# Reading mutations in a minibinder against FliS

Target, the flagellar protein FliS from Acidithrix: MYSKPNDYVKDAILTASPTQRLLMFLDRLEIDMKRAEMGFNDGNVQSRNDALIHAQEIVLHLRDSLRPDIWDGAIQLASVYGFIYSELVYANIRADRKRFDVANNLILQIITAWRGAAMQIQEEGASIGVA

Starting design, a 65-residue minibinder: MDEDIDPDSPEYKKKKKKIEKYLKKPLKEVKKIMKSAKLNDEELDEFIEKYFGFDPDKFEKLLKK

Backbone model:
């Protein structure tokens, strides 16, 4: 057992496969959204702002990384990321918890789909089963 | 960009539902591709690398913040 927690993160970054890179972006985005939510709950404007700005940067990168000339879903997903970006911007500027919650719900649906697929778990029957 | 839209308005709710419908196709496509790559990590890596152009410099920069 040679790895430390800090060394584990550095090793994962340096050796990340394409799939691991995607999952690491999504994991960090989820962290940012949780931090932003706590910032809303606690009235901590600086923590909310810092978390939402970083989340916006990740969302833009995820959108800009899509290759819509290669797969059919990329155009629709890019539109969804554009909407999420706008919601995060105005949730922060206006302290609008409802727009934050809309963005967060969409982000979680995207994360769940990729995590289920990457982990090859039984998410088939419960894909976006939030109704 | 609808920066002044009221999230309780009918106009916002209509836009939100449209975006939720847009999300269905890409998530369905992800699930379909993952079934075909089931139990084969190399095929998943090839799909991710083919369909996403992640910038290595941004990968480190964004994750280290």
């Amino acid at each position: 057992m040679y790895s430390k927690p800090n060394d584990y993160v550095k090793d994962a970054i340096l050796t990340a496969s394409p799939t691991q890179r995607l999952l690491m972006f999504l994991d960090r985005l989820e962290i940012d959204m949780k931090r932003a939510e706590m910032g809303f709950n606690d009235g901590n404007v600086q923590s909310r702002n810092d978390a939402l700005i970083h989340a916006q940067e990740i969302v833009l990168h995820l959108r800009d990384s899509l290759r819509p000339d290669i797969w059919d879903g990329a155009i629709q997903l890019a539109s969804v990321y554009g909407f999420i970006y706008s919601e995060l911007v105005y949730a922060n500027i206006r302290a609008d918890r409802k727009r934050f919650d809309v963005a967060n719900n969409l982000i979680l649906q995207i994360i769940t789909a990729w995590r289920g697929a990457a982990m090859q778990i039984q998410e088939e029957g419960a894909s976006i089963g939030v109704a | 960009m609808d920066e002044d839209i009221d999230p309780d308005s009918p106009e916002y709710k209509k836009k939100k539902k449209k975006i939720e419908k847009y999300l269905k196709k890409p998530l369905k496509e992800v699930k379909k591709i993952m079934k075909s790559a089931k139990l084969n990590d190399e095929e998943l890596d090839e799909f991710i690398e083919k369909y996403f152009g992640f910038d290595p410099d941004k990968f480190e920069k964004l994750l280290k913040k």

The site on FliS is mostly helical. It mixes nonpolar target residues such as F25, W71, F83 and W114 with charged ones such as E57, R94 and R99. All structures here are computed, and every judgment of stronger, weaker or unchanged binding is a prediction rather than a measurement.

Each mutant is made from, and compared with, the working design, meaning the best sequence so far. Residues belong to the binder unless marked as the target's.

## 1. Y51H

Problem: Could Y51H, in helix 2, cost the binder some of its grip?

Solution: No, the predicted grip stays about as before. Histidine keeps tyrosine's contacts with target I70 and W71, along with the backbone hydrogen bond to target R67, which needs no particular side chain. The working design keeps Y51.

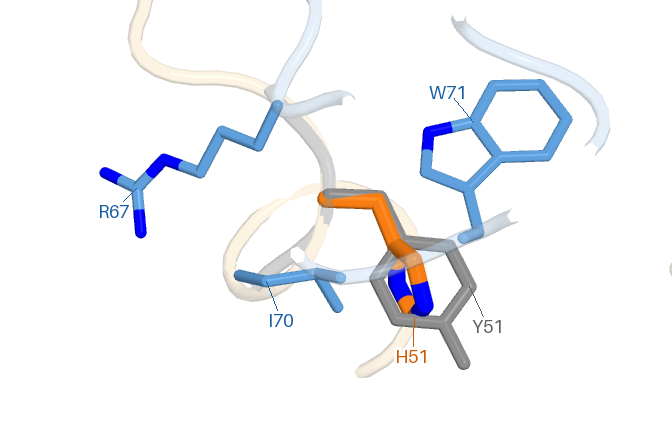
Y51H beside target R67, I70 and W71, with the old side chain gray, the new one orange and target residues blue. In every panel, a dashed line is a polar contact in that particular model; the text goes by what most predictions agree on, which may be fewer bonds.

## 2. P7N

Problem: Is binding increased, decreased or unchanged by the loop mutation P7N?

Solution: Decreased, in the prediction. Proline rests against target K98 and R99, whereas asparagine only grazes them, and Y12 loses contact with target V102. The rigid proline ring may hold this loop in place. P7 stays.

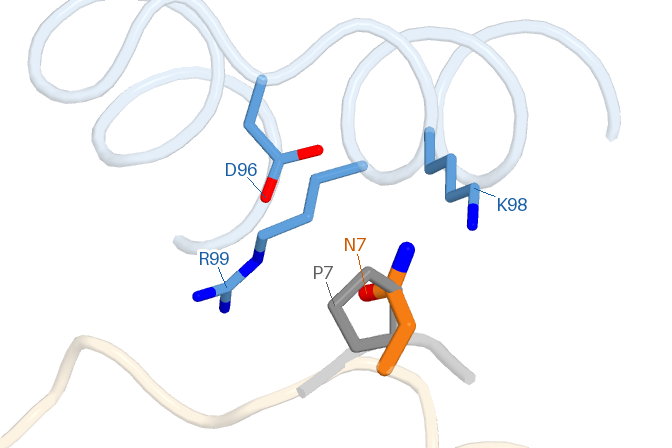
P7N with target D96, K98 and R99.

## 3. E3R

Problem: E3R, in the opening loop: keep or toss, binding-wise?

Solution: Either; predicted binding is essentially unaffected. Both residues hydrogen-bond to target R99 through their backbone, which may explain why reversing the charge matters little. E3 remains.

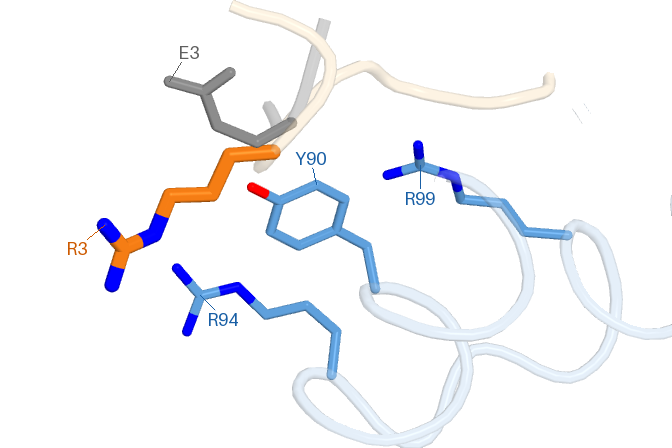
E3R with target Y90, R94 and R99.

## 4. M34L

Problem: Is M34L, in helix 1, enhancing, neutral or detrimental for affinity?

Solution: Neutral, as computed. Leucine, similarly sized and nonpolar, meets target A117 as methionine does. The mutation is not adopted.

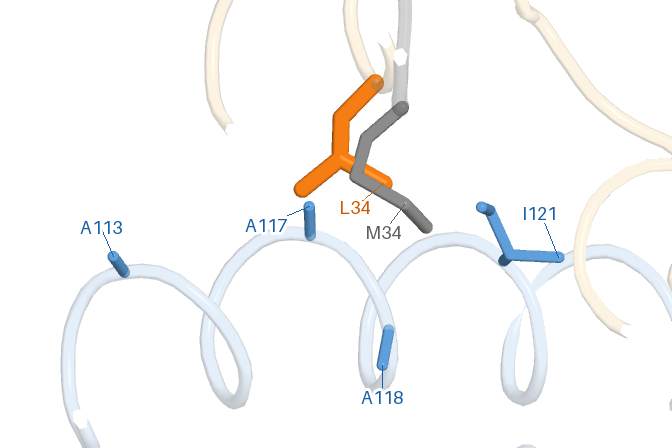
M34L with target A113, A117, A118 and I121.

## 5. Y22A and V30I

Problem: Give a verdict on Y22A with V30I, both in helix 1: tighter, looser or the same binding?

Solution: Tighter, by prediction. Alanine largely gives up tyrosine's contacts with target Q76 and S79. Isoleucine keeps valine's contacts with target W71 and W114 and also reaches target A113, perhaps filling this nonpolar patch better. Elsewhere, the D2 backbone gains a hydrogen bond to target R99. Neither mutation can be credited alone, and both enter the working design.

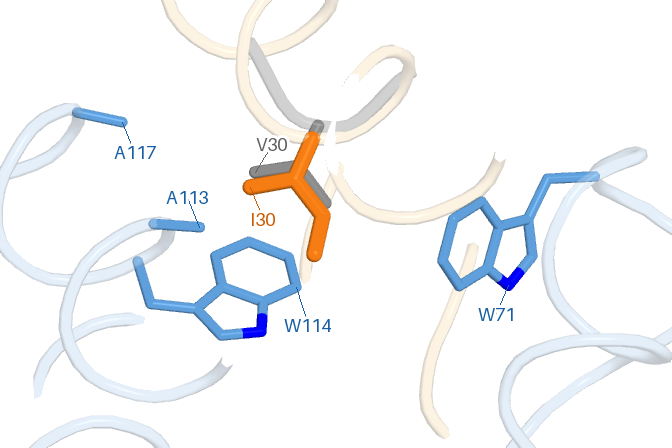
V30I with target W71, A113, W114 and A117.

## 6. M34I and L62D

Problem: Could M34I in helix 1, with L62D in helix 3, cost the binder some grip?

Solution: Yes, the modelled grip loosens. Residue 34 trades target W114 for target G116 and Q120, while I30 loses target W71. Leucine 62 lies against target F25, E57 and H61; aspartate loses the histidine contact and brings a negative charge near target E57. Repulsion is a plausible cause, though M34I may contribute. Both are discarded.

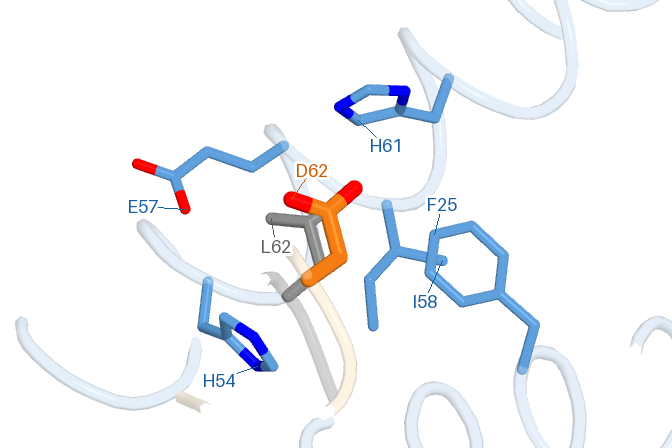
L62D with target F25, H54, E57 and H61.

## 7. K65T

Problem: Classify binding after K65T, at the C-terminus, as increased, decreased or unchanged.

Solution: Unchanged, in the prediction. Threonine gives up a salt bridge to target E57, contact with target H54 and a backbone hydrogen bond to target R28. Such interactions may be worth little at a mobile chain end. K65 stays.

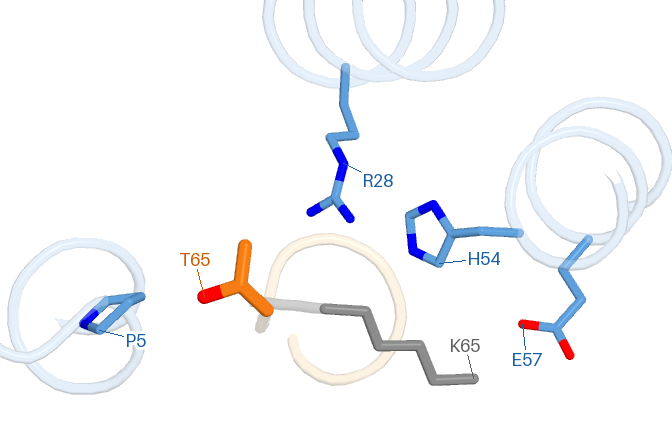
K65T with target R28, H54 and E57.

## 8. F52I

Problem: F52I, in the loop after helix 2: keep or toss?

Solution: Either; computed binding hardly moves. Phenylalanine touches target L22, L66 and W114, while isoleucine touches target S65 and W114. A smaller hydrophobic side chain seems sufficient, but F52 is retained.

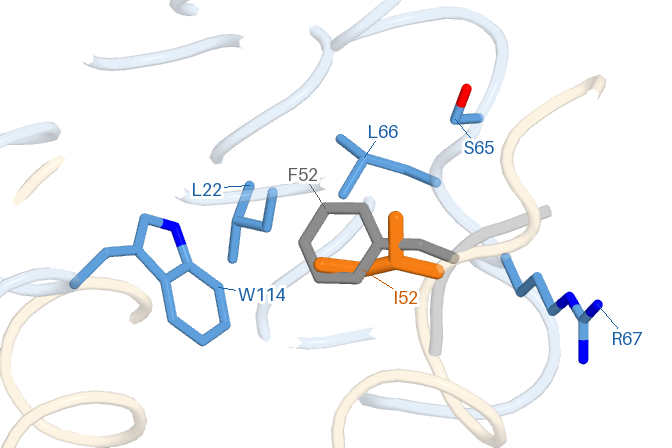
F52I with target L22, S65, L66 and W114.

## 9. I48V

Problem: Classify the effect of I48V, in helix 2, on affinity: enhancing, neutral or detrimental?

Solution: Neutral, as modelled. Although a carbon shorter, valine still nestles against target P18, T19, L22 and W114. The working design keeps I48.

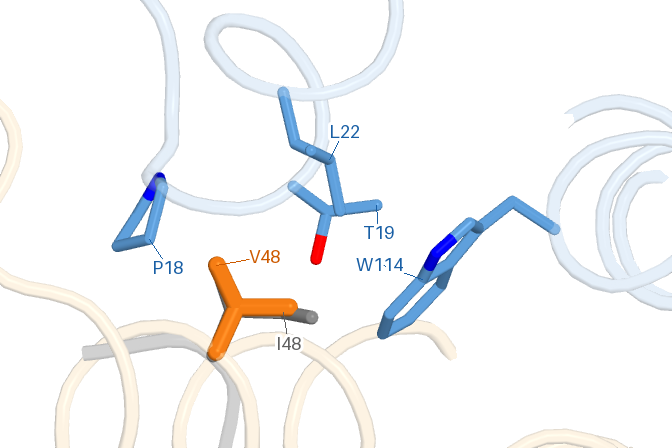
I48V with target P18, T19, L22 and W114.

## 10. L44E

Problem: Does L44E, in helix 2, give tighter, looser or the same binding?

Solution: About the same, by prediction. Glutamate preserves leucine's contact with target T19 and adds a hydrogen bond to it, but D45 loses its bond to that residue's backbone. The gain and loss may cancel. L44 stays.

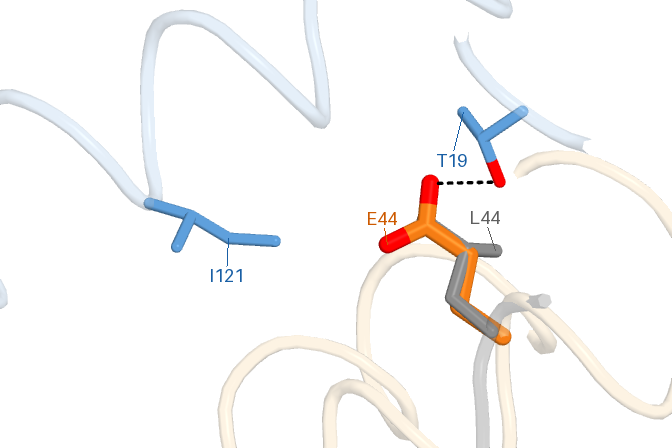
L44E with target T19 and I121.

## 11. A37H and D45T

Problem: Do A37H, in a loop, and D45T, in helix 2, render the binder less effective?

Solution: No; it is expected to bind about equally well. Residue 37 makes no lasting target contact in either form. Threonine stays against target P18 but drops aspartate's hydrogen bonds to target T19, suggesting that these are dispensable. Neither mutation is kept.

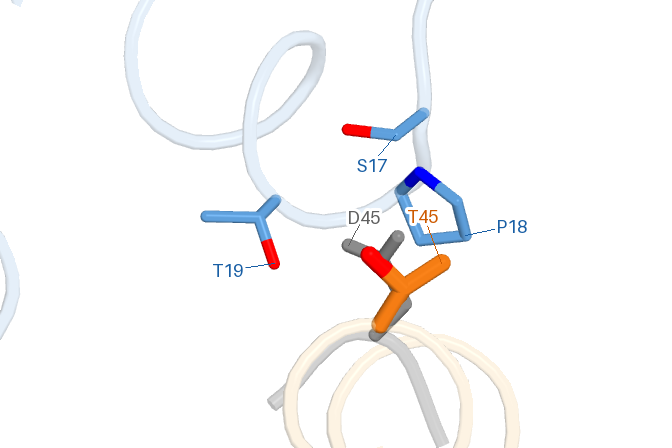
D45T with target S17, P18 and T19.

## 12. E3R and E29A

Problem: Could the loop mutation E3R, paired with E29A in helix 1, weaken the grip?

Solution: No, the predicted grip stays much as before. Arginine only brushes target Y90, where glutamate now rests, while alanine preserves residue 29's contact with target W71. Neither acidic group appears essential. The working design is unchanged.

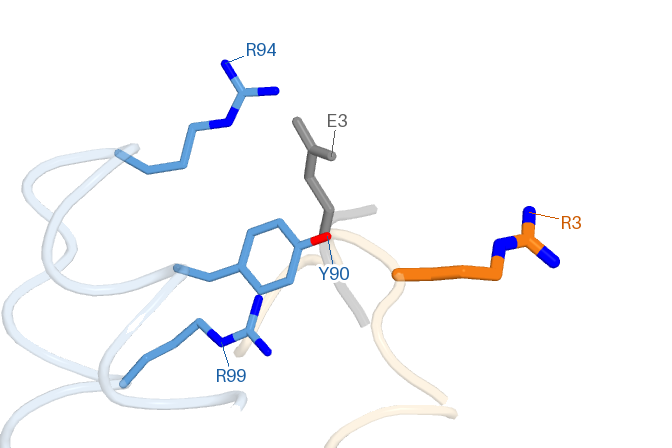
E3R with target Y90, R94 and R99.

## 13. Y51V

Problem: Is binding increased, decreased or unchanged by Y51V, at the end of helix 2?

Solution: Increased, as computed. Valine gives up target I70 but keeps target W71 and the backbone bond to target R67. Meanwhile, F47 gains contact with target W71, and F54 with target R21, although Y12 and E60 lose contacts farther away. Since histidine is neutral here, replacing a ring with a compact nonpolar group may be what lets the neighbors settle closer. Y51V joins the working design.

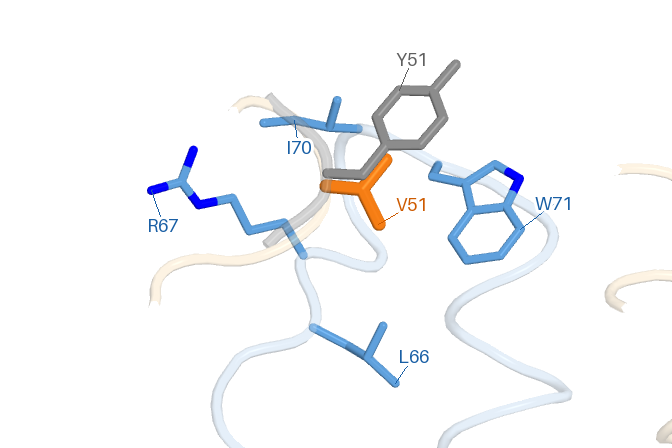
Y51V with target L66, R67, I70 and W71.

## 14. K16L and D45K

Problem: K16L in helix 1 with D45K in helix 2: keep or toss?

Solution: Toss; predicted binding worsens. Leucine 16 retains target V102 and adds target F83. Lysine 45 loses both the hydrogen bonds to target T19 and the contact with target P18. The D45T mutant tolerates losing those bonds, so the lost packing or the long, positive side chain is more suspect, though K16L cannot be cleared.

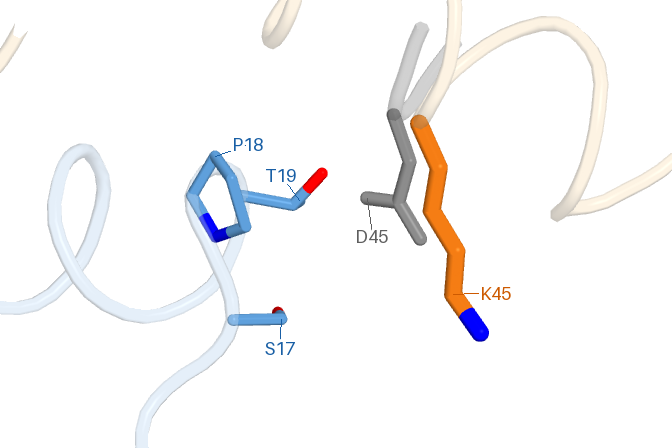
D45K with target S17, P18 and T19.

## 15. D41K

Problem: Is D41K, in helix 2, enhancing, neutral or detrimental for affinity?

Solution: Neutral, in the model. Aspartate has no stable target partner and lysine merely skims target I121, so charge probably matters little here. D41 stays.

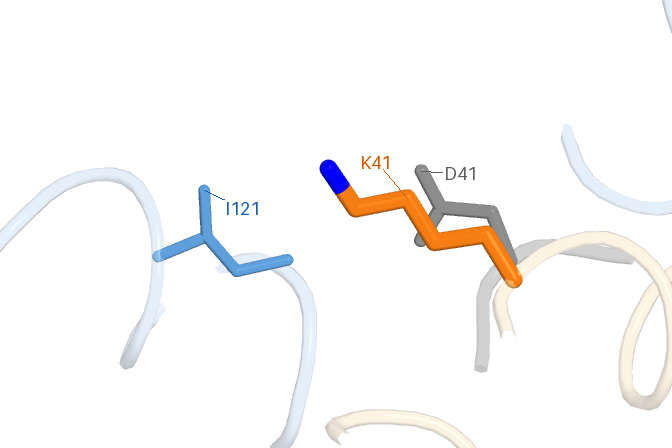
D41K with target I121.

## 16. P26R and F54I

Problem: Give a verdict on P26R in helix 1 with F54I in the loop before helix 3: tighter, looser or the same?

Solution: Looser, by prediction. Arginine keeps proline's contacts with target W71, G73, Q76 and L77 and adds a hydrogen bond to target Q76, but K25 loses its salt bridge to target D72. Phenylalanine 54 spans target R21, L22, F25, L62 and S65, whereas isoleucine reaches only target F25 and H61. Losing the broad ring may be the cost, but the mutations are not tested separately. Both are dropped.

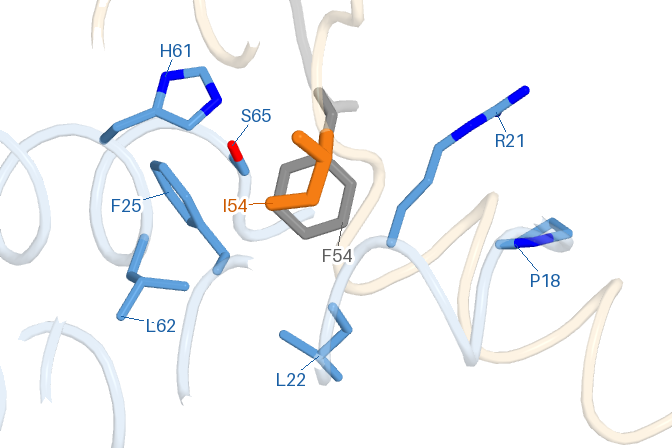
F54I with target R21, L22, F25, H61, L62 and S65.

## 17. D55F and F59D

Problem: Do D55F, in a loop, and F59D, in helix 3, render the binder less effective?

Solution: Yes, it is predicted to bind less effectively. Residue 55 goes from grazing target H61 to having no settled contact. Aspartate 59 gains a salt bridge to target R21 and a hydrogen bond to target H61, but abandons phenylalanine's contacts with target I13 and M24. The polar bonds probably fail to repay the lost hydrophobic packing, though D55F may share the blame. Neither is kept.

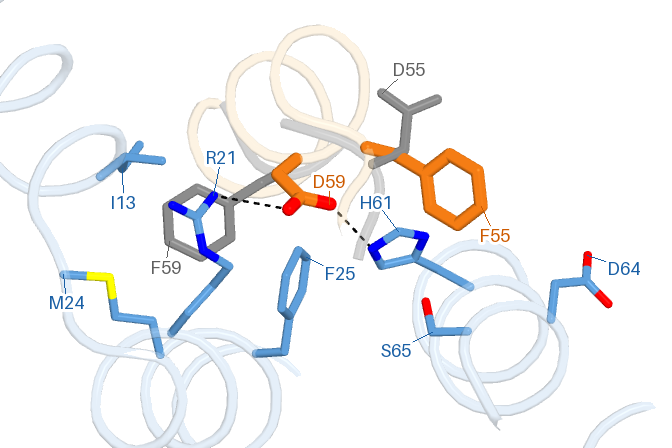
F59D and D55F with target I13, R21, M24, F25 and H61.

## 18. D4N

Problem: Could D4N, in the opening loop, cost the binder some grip?

Solution: No, the predicted grip tightens. Asparagine forfeits aspartate's salt bridge to target R94 and makes only glancing contact itself. However, M1 now lies against target F83 and E87, with a backbone hydrogen bond to target S86. Releasing the bridge may let the N-terminus find a better position. D4N is adopted.

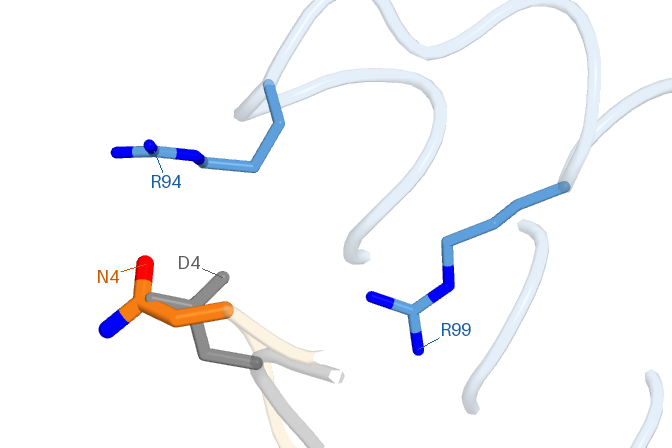
D4N with target R94 and R99.

## What FliS wants from a binder

The best design overall carries D4N, Y22A, V30I and Y51V, and is predicted to bind far better than the start.

Final sequence: MDENIDPDSPEYKKKKKKIEKALKKPLKEIKKIMKSAKLNDEELDEFIEKVFGFDPDKFEKLLKK

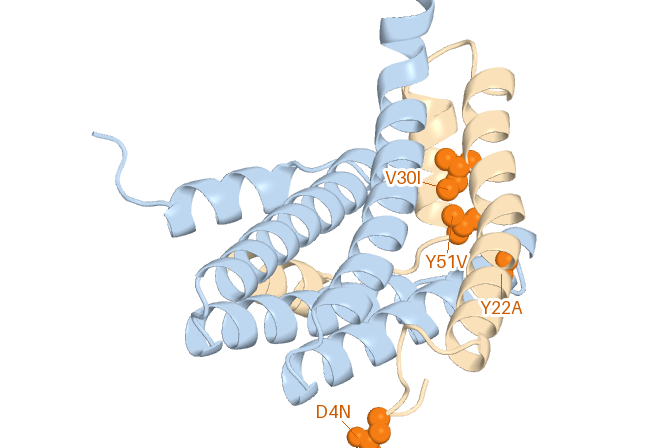
The final complex, with the target pale blue, the binder pale orange and side chains that differ from the start as orange spheres.

The predictions favor a broad nonpolar interface. In helix 1, I19 and L23 cover the area around target V80, though neither is varied. Around target W71 and W114, the favored arrangement is isoleucine at 30 (introduced with alanine at 22), compact valine at 51, and hydrophobic residues at 47, 48 and 52. Around target F25, the predictions favor aromatic F54 and F59 and aliphatic L62, with the caution that each is replaced only in a double mutant. In the opening loop, they favor proline at 7 and uncharged asparagine at 4.

Positions 3, 29, 37, 41, 44 and 65 tolerate the substitutions tried, and 48 and 52 accept smaller nonpolar side chains. The predictions argue against asparagine at 7 and, less certainly, against aspartate at 59 or 62, a smaller residue at 54 and lysine at 45. Overall, they favor preserving hydrophobic packing over trading it for a new salt bridge or hydrogen bond.